Biochemist: The target is a Ner winged helix-turn-helix DNA-binding domain-containing protein from Pseudomonadota: MTMKQDWHRADIIAAIKKSGSSLAALSRENGLSSSTLANALYRHWPKGEQIIAAKIKTPAKEIWPSRYGE

The starting antibody Fv, numbered sequentially along its heavy (HC) and light (LC) chains, is: VH: EVQLVQSGAEVKKPGESLKISCKGSGYNFANVFIGWVRQMPGKGLEWMGDIMPARSFITYSEKFKVQVTISADKSISTAYLQWSSLKASDTAMYYCARLSVGPSGYSEWYLEYWGQGTLVTVSS VL: DIVMTQTPLSLSVTPGQPASISCRSSQSLLDKYYPDELHWYLQKPGQSPQLLIYKASNRASGVPDRFSGSGSGTDFTLKISRVEAEDVGVYYCSQTYEIPPTFGQGTKVEIK

All structures and binding outcomes here are computed rather than measured.

What does LC Glu98→Trp do?

Structural biologist: Predicted affinity holds steady. Both side chains rest against target Lys47, but only glutamate forms a salt bridge, so that CDR-L3 charge pair seems dispensable. The starting sequence remains the working design.

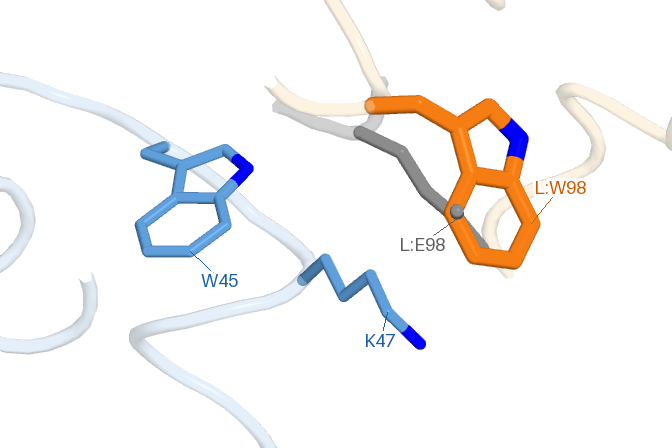
LC Glu98→Trp near target Trp45 and Lys47, with the old side chain gray, the new one orange and target residues blue. In every panel, a dashed line is a polar contact in that particular model; the text goes by what most predictions agree on, which may be fewer bonds.

Biochemist: And HC Tyr106→Gln, in CDR-H3?

Structural biologist: Binding is predicted to stay about the same, and the substitution is not kept. Tyrosine lies against target His44, Ser66 and Arg67, whereas glutamine only grazes Ser66. Those ring contacts apparently add little.

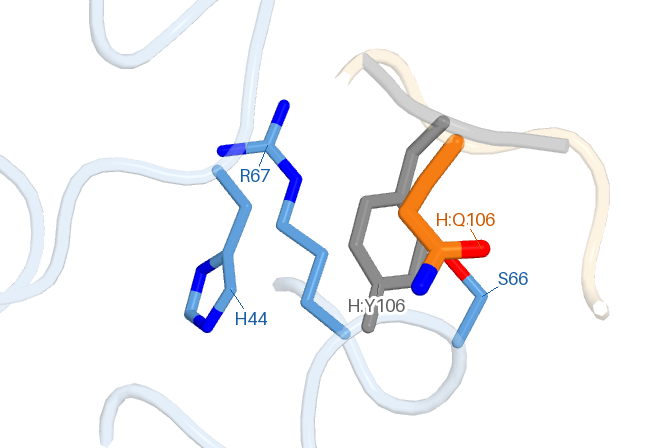
HC Tyr106→Gln beside target His44, Ser66 and Arg67.

Biochemist: What about HC Phe57→Trp with LC Tyr33→Leu?

Structural biologist: The pair is expected to reduce affinity. In CDR-H2, tryptophan reaches target Ser35 and hydrogen-bonds to Asn39, but gives up phenylalanine's contact with Tyr42. In CDR-L1, leucine loses target Tyr68. Either lost aromatic contact could be responsible.

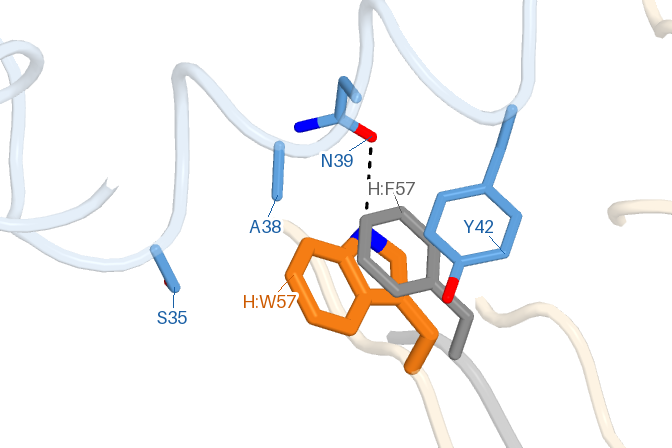
HC Phe57→Trp with target Ser35, Ala38, Asn39 and Tyr42.

Biochemist: How does LC Tyr97→Pro fare?

Structural biologist: Predicted affinity is essentially unchanged, so the working design stands. Tyrosine has a backbone hydrogen bond to target Trp45 and leans on Lys47; proline merely brushes both. HC Trp109 gains contact with target Trp45, which may compensate.

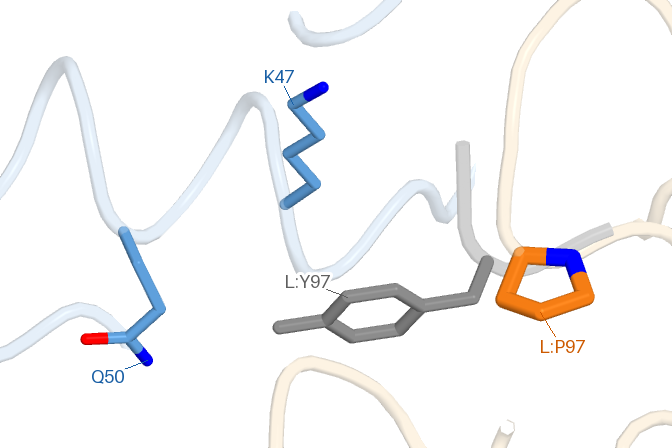
LC Tyr97→Pro near target Lys47 and Gln50.

Biochemist: What happens with HC Phe33→Thr, in CDR-H1?

Structural biologist: This mutant is far less likely to bind, by the model. Phenylalanine sits against target Tyr42 and Arg43, a surface that threonine is probably too small to cover. No reliable pose emerges, so its contacts are unknown.

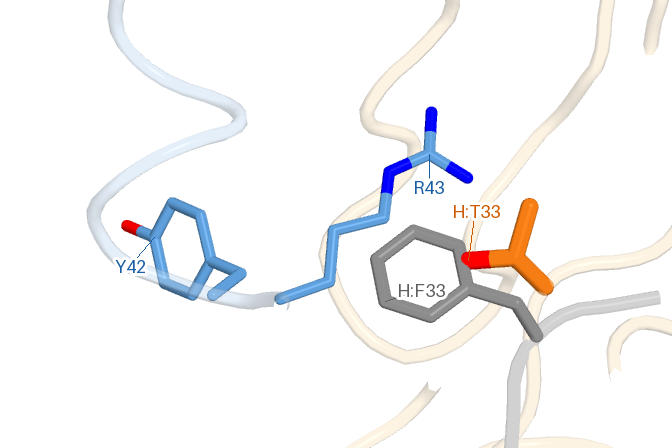
HC Phe33→Thr with target Tyr42 and Arg43.

Biochemist: And HC Thr59→Arg, in CDR-H2?

Structural biologist: Predicted affinity falls sharply. Threonine hydrogen-bonds to target Asn39 and Arg43. The mutant cannot be placed with confidence, but a long, positive side chain could crowd this spot and repel target Arg43.

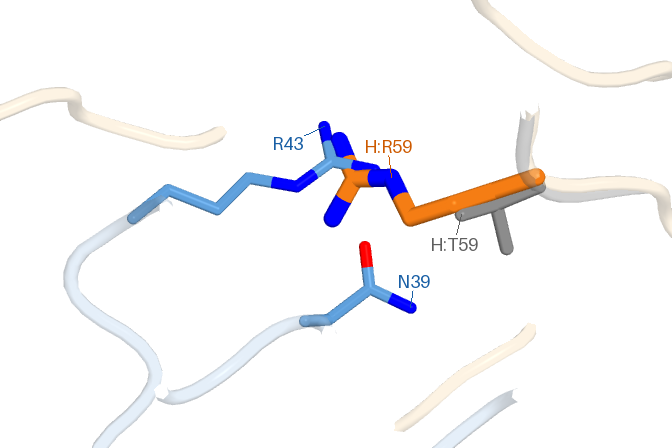
HC Thr59→Arg laid onto the earlier design's pose, beside target Asn39 and Arg43.

Biochemist: What does HC Trp109→Leu do in CDR-H3?

Structural biologist: It is expected to enhance affinity greatly, and this mutant becomes the working design. Tryptophan contacts target Asn39 and Arg43 and hydrogen-bonds to the His44 backbone. Leucine keeps only Arg43 of these and adds target Trp45, while HC Ser104 gains contact with target Ser66. A smaller hydrophobic side chain seems to fit well enough to outweigh the lost hydrogen bond.

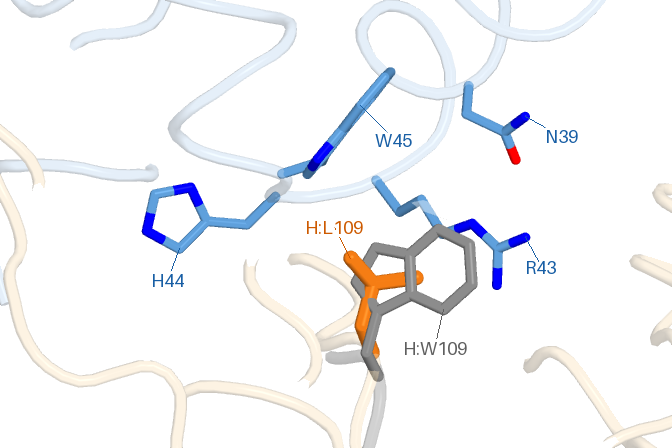
HC Trp109→Leu among target Asn39, Arg43, His44 and Trp45.

Biochemist: From there, what about HC Leu109→Phe with LC Tyr97→Lys?

Structural biologist: Together they are predicted to impair binding. Phenylalanine retains target Arg43 but loses Trp45. Lysine preserves the backbone hydrogen bond to target Trp45, yet no longer touches Lys47, whose charge it shares. Either substitution could carry the cost.

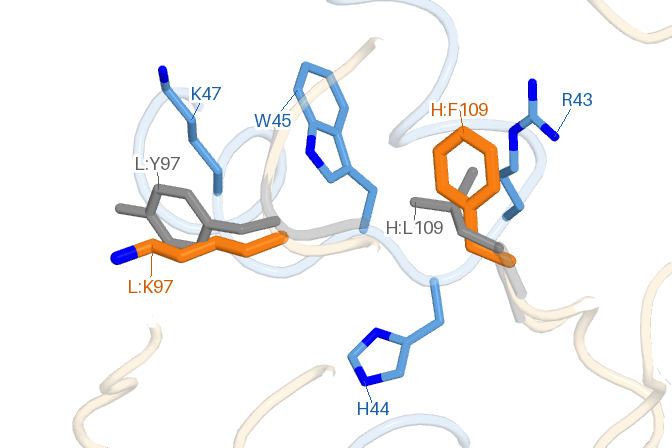
HC Leu109→Phe and LC Tyr97→Lys with target Arg43, His44, Trp45 and Lys47.

Biochemist: And LC Thr96→Ile, in CDR-L3?

Structural biologist: Predicted affinity falls steeply. Both residues only skim target Trp45, so direct contacts do not explain it. The effect may be indirect: although some contacts form elsewhere, HC Tyr106 loses target His44, HC Ser107 loses target Arg43, and LC Glu37 loses target Pro46.

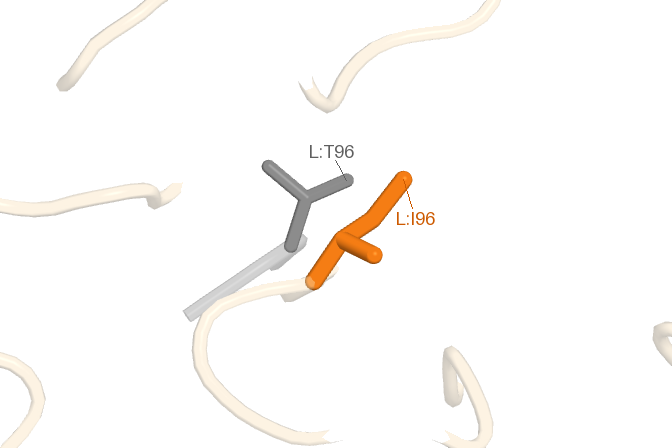
LC Thr96→Ile, with no target residue close enough to be drawn.

Biochemist: What comes of HC Phe33→Ser?

Structural biologist: It is predicted to impair binding severely. Serine hydrogen-bonds to target Arg43, but the ring's packing against Tyr42 and Arg43 disappears, and HC Leu99 also loses that arginine. With threonine faring similarly, the position appears to need a large nonpolar surface.

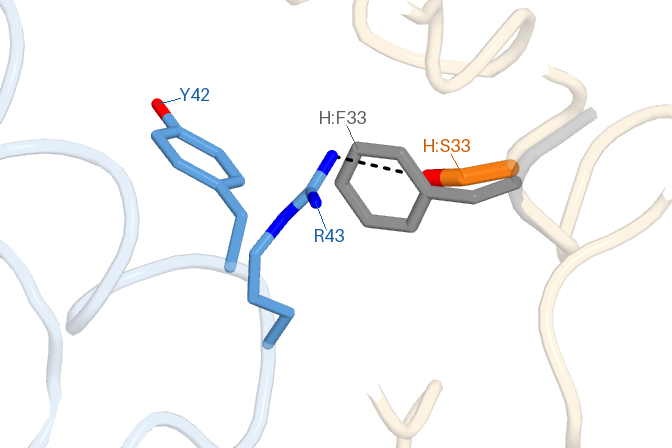
HC Phe33→Ser beside target Tyr42 and Arg43.

Biochemist: How about HC Tyr106→Glu with LC Lys55→Gln?

Structural biologist: The model makes this mutant less likely to bind. Glutamate touches target Arg67 without forming a salt bridge, and loses His44 and Ser66. In CDR-L2, glutamine drops lysine's faint contact with target His44. Since glutamine is tolerated at HC 106, the altered charges may matter more than the missing ring, but the two substitutions cannot be separated.

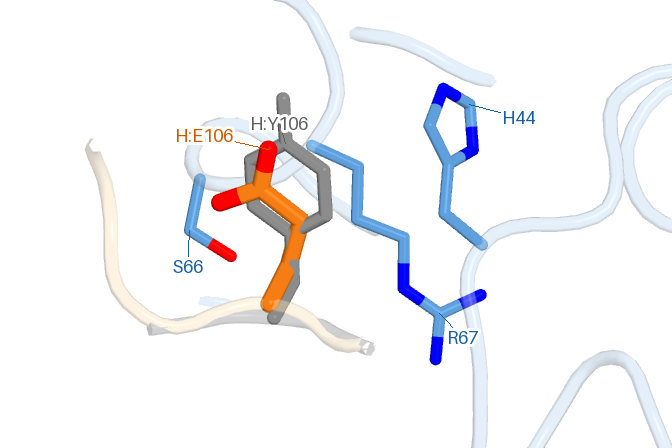
HC Tyr106→Glu near target His44, Ser66 and Arg67.

Biochemist: And HC Leu109→Asn?

Structural biologist: It is expected to reduce affinity greatly. Asparagine is close to leucine in size, but replaces the packing against target Arg43 and Trp45 with hydrogen bonds to Arg43 and the His44 backbone. HC Tyr106 also loses target His44. This suggests that leucine's hydrophobicity matters as well as its size.

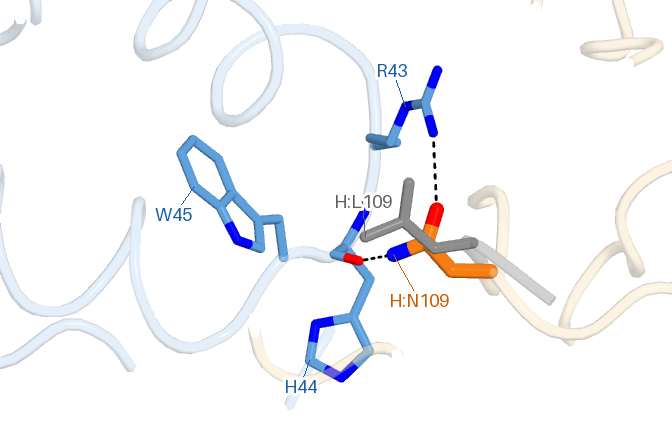
HC Leu109→Asn with target Arg43, His44 and Trp45.

Biochemist: What does HC Leu99→Glu do, in CDR-H3?

Structural biologist: Predicted affinity hardly moves, so leucine stays. A salt bridge to target Arg43 replaces nonpolar contact with it, and HC Ser107 loses its contact with that arginine. The new charge pair may only offset those losses and the cost of shedding water.

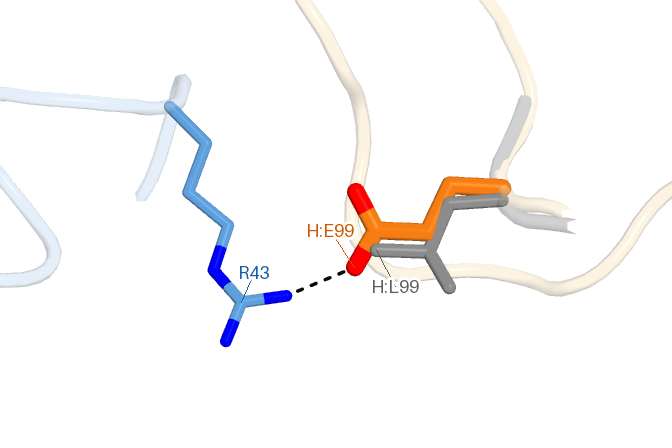
HC Leu99→Glu beside target Arg43.

Biochemist: And HC Leu109→Trp with LC Tyr97→Asp?

Structural biologist: Predicted affinity falls. Tryptophan contacts target Asn39, Arg43 and Trp45, while aspartate keeps the backbone hydrogen bond to Trp45 and forms a salt bridge with Lys47. These contacts look favorable and do not explain the decline. The earlier single substitution at HC 109 makes tryptophan the suspect, though aspartate's share is unknown.

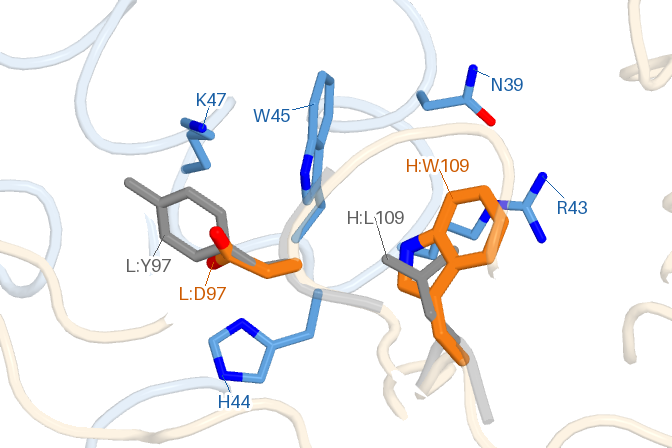
HC Leu109→Trp and LC Tyr97→Asp among target Asn39, Arg43, His44, Trp45 and Lys47.

Biochemist: What about HC Ser107→Ile, in CDR-H3?

Structural biologist: It is predicted to improve binding and joins the working design. Both residues touch target Arg43 and form a backbone-to-backbone hydrogen bond with His44. Isoleucine may offer more nonpolar surface to the arginine's carbon chain. Elsewhere, HC Met52 meets target Tyr42, and HC Ser104 trades packing against target Ser66 for a hydrogen bond to its backbone.

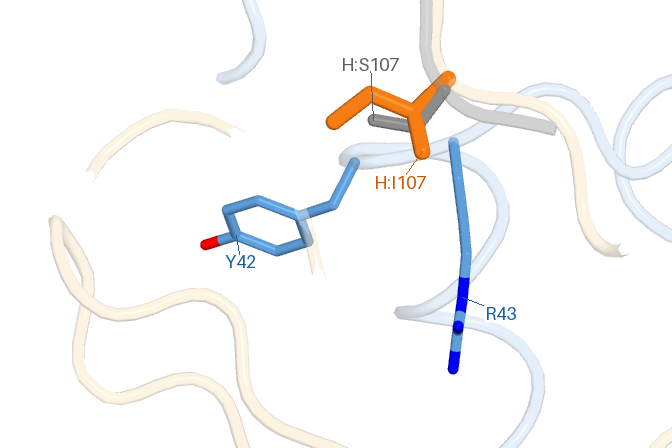
HC Ser107→Ile near target Tyr42 and Arg43.

Biochemist: And HC Leu99→Asn with LC Asp31→Leu?

Structural biologist: Predicted affinity rises, and both substitutions are kept. Asparagine retains only a slight contact with target Arg43. In CDR-L1, aspartate scarcely reaches target Pro46, whereas leucine settles against Pro46 and Lys47, and neighboring LC Lys32 gains a backbone hydrogen bond to target Gln50. The added packing is a plausible cause, but neither substitution is assessed alone.

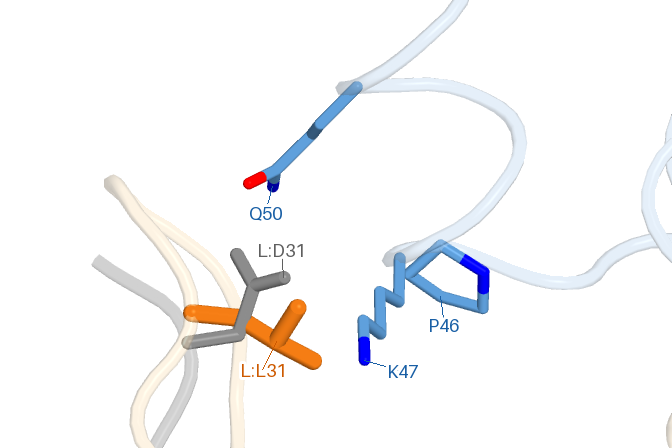
LC Asp31→Leu with target Pro46, Lys47 and Gln50.

Biochemist: Which design ranks best overall?

Structural biologist: The one carrying HC Leu99→Asn, Ser107→Ile and Trp109→Leu, plus LC Asp31→Leu. By the model, it is far more likely to bind than the start: VH: EVQLVQSGAEVKKPGESLKISCKGSGYNFANVFIGWVRQMPGKGLEWMGDIMPARSFITYSEKFKVQVTISADKSISTAYLQWSSLKASDTAMYYCARNSVGPSGYIELYLEYWGQGTLVTVSS VL: DIVMTQTPLSLSVTPGQPASISCRSSQSLLLKYYPDELHWYLQKPGQSPQLLIYKASNRASGVPDRFSGSGSGTDFTLKISRVEAEDVGVYYCSQTYEIPPTFGQGTKVEIK

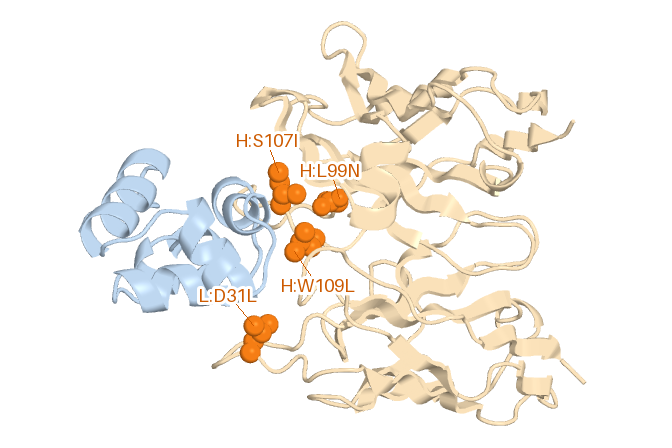
The whole final complex, with the target pale blue, the binder pale orange and side chains that differ from the start as orange spheres.

Biochemist: So what does this target want from a binder?

Structural biologist: The predictions favor nonpolar packing along the target stretch from Tyr42 to Lys47. That means an aromatic ring at HC 33 against target Tyr42 and Arg43, with aliphatic side chains at HC 107 and HC 109 around target Arg43 and Trp45. Leucine at LC 31 and phenylalanine at HC 57 also look suitable, though that evidence comes from paired substitutions.

Polar contacts accompany this packing in the best model: HC Asp50 forms a salt bridge with target Arg43, HC Thr59 hydrogen-bonds to target Asn39, and the HC 107 backbone pairs with that of target His44. HC 99, HC 106, LC 97 and LC 98 each tolerate at least one quite different residue.

The predictions disfavor small polar residues at HC 33, tryptophan or asparagine at HC 109, arginine at HC 59 and isoleucine at LC 96. Around target Arg43, exchanging packing for a hydrogen bond or salt bridge brings no predicted gain and can cost a great deal.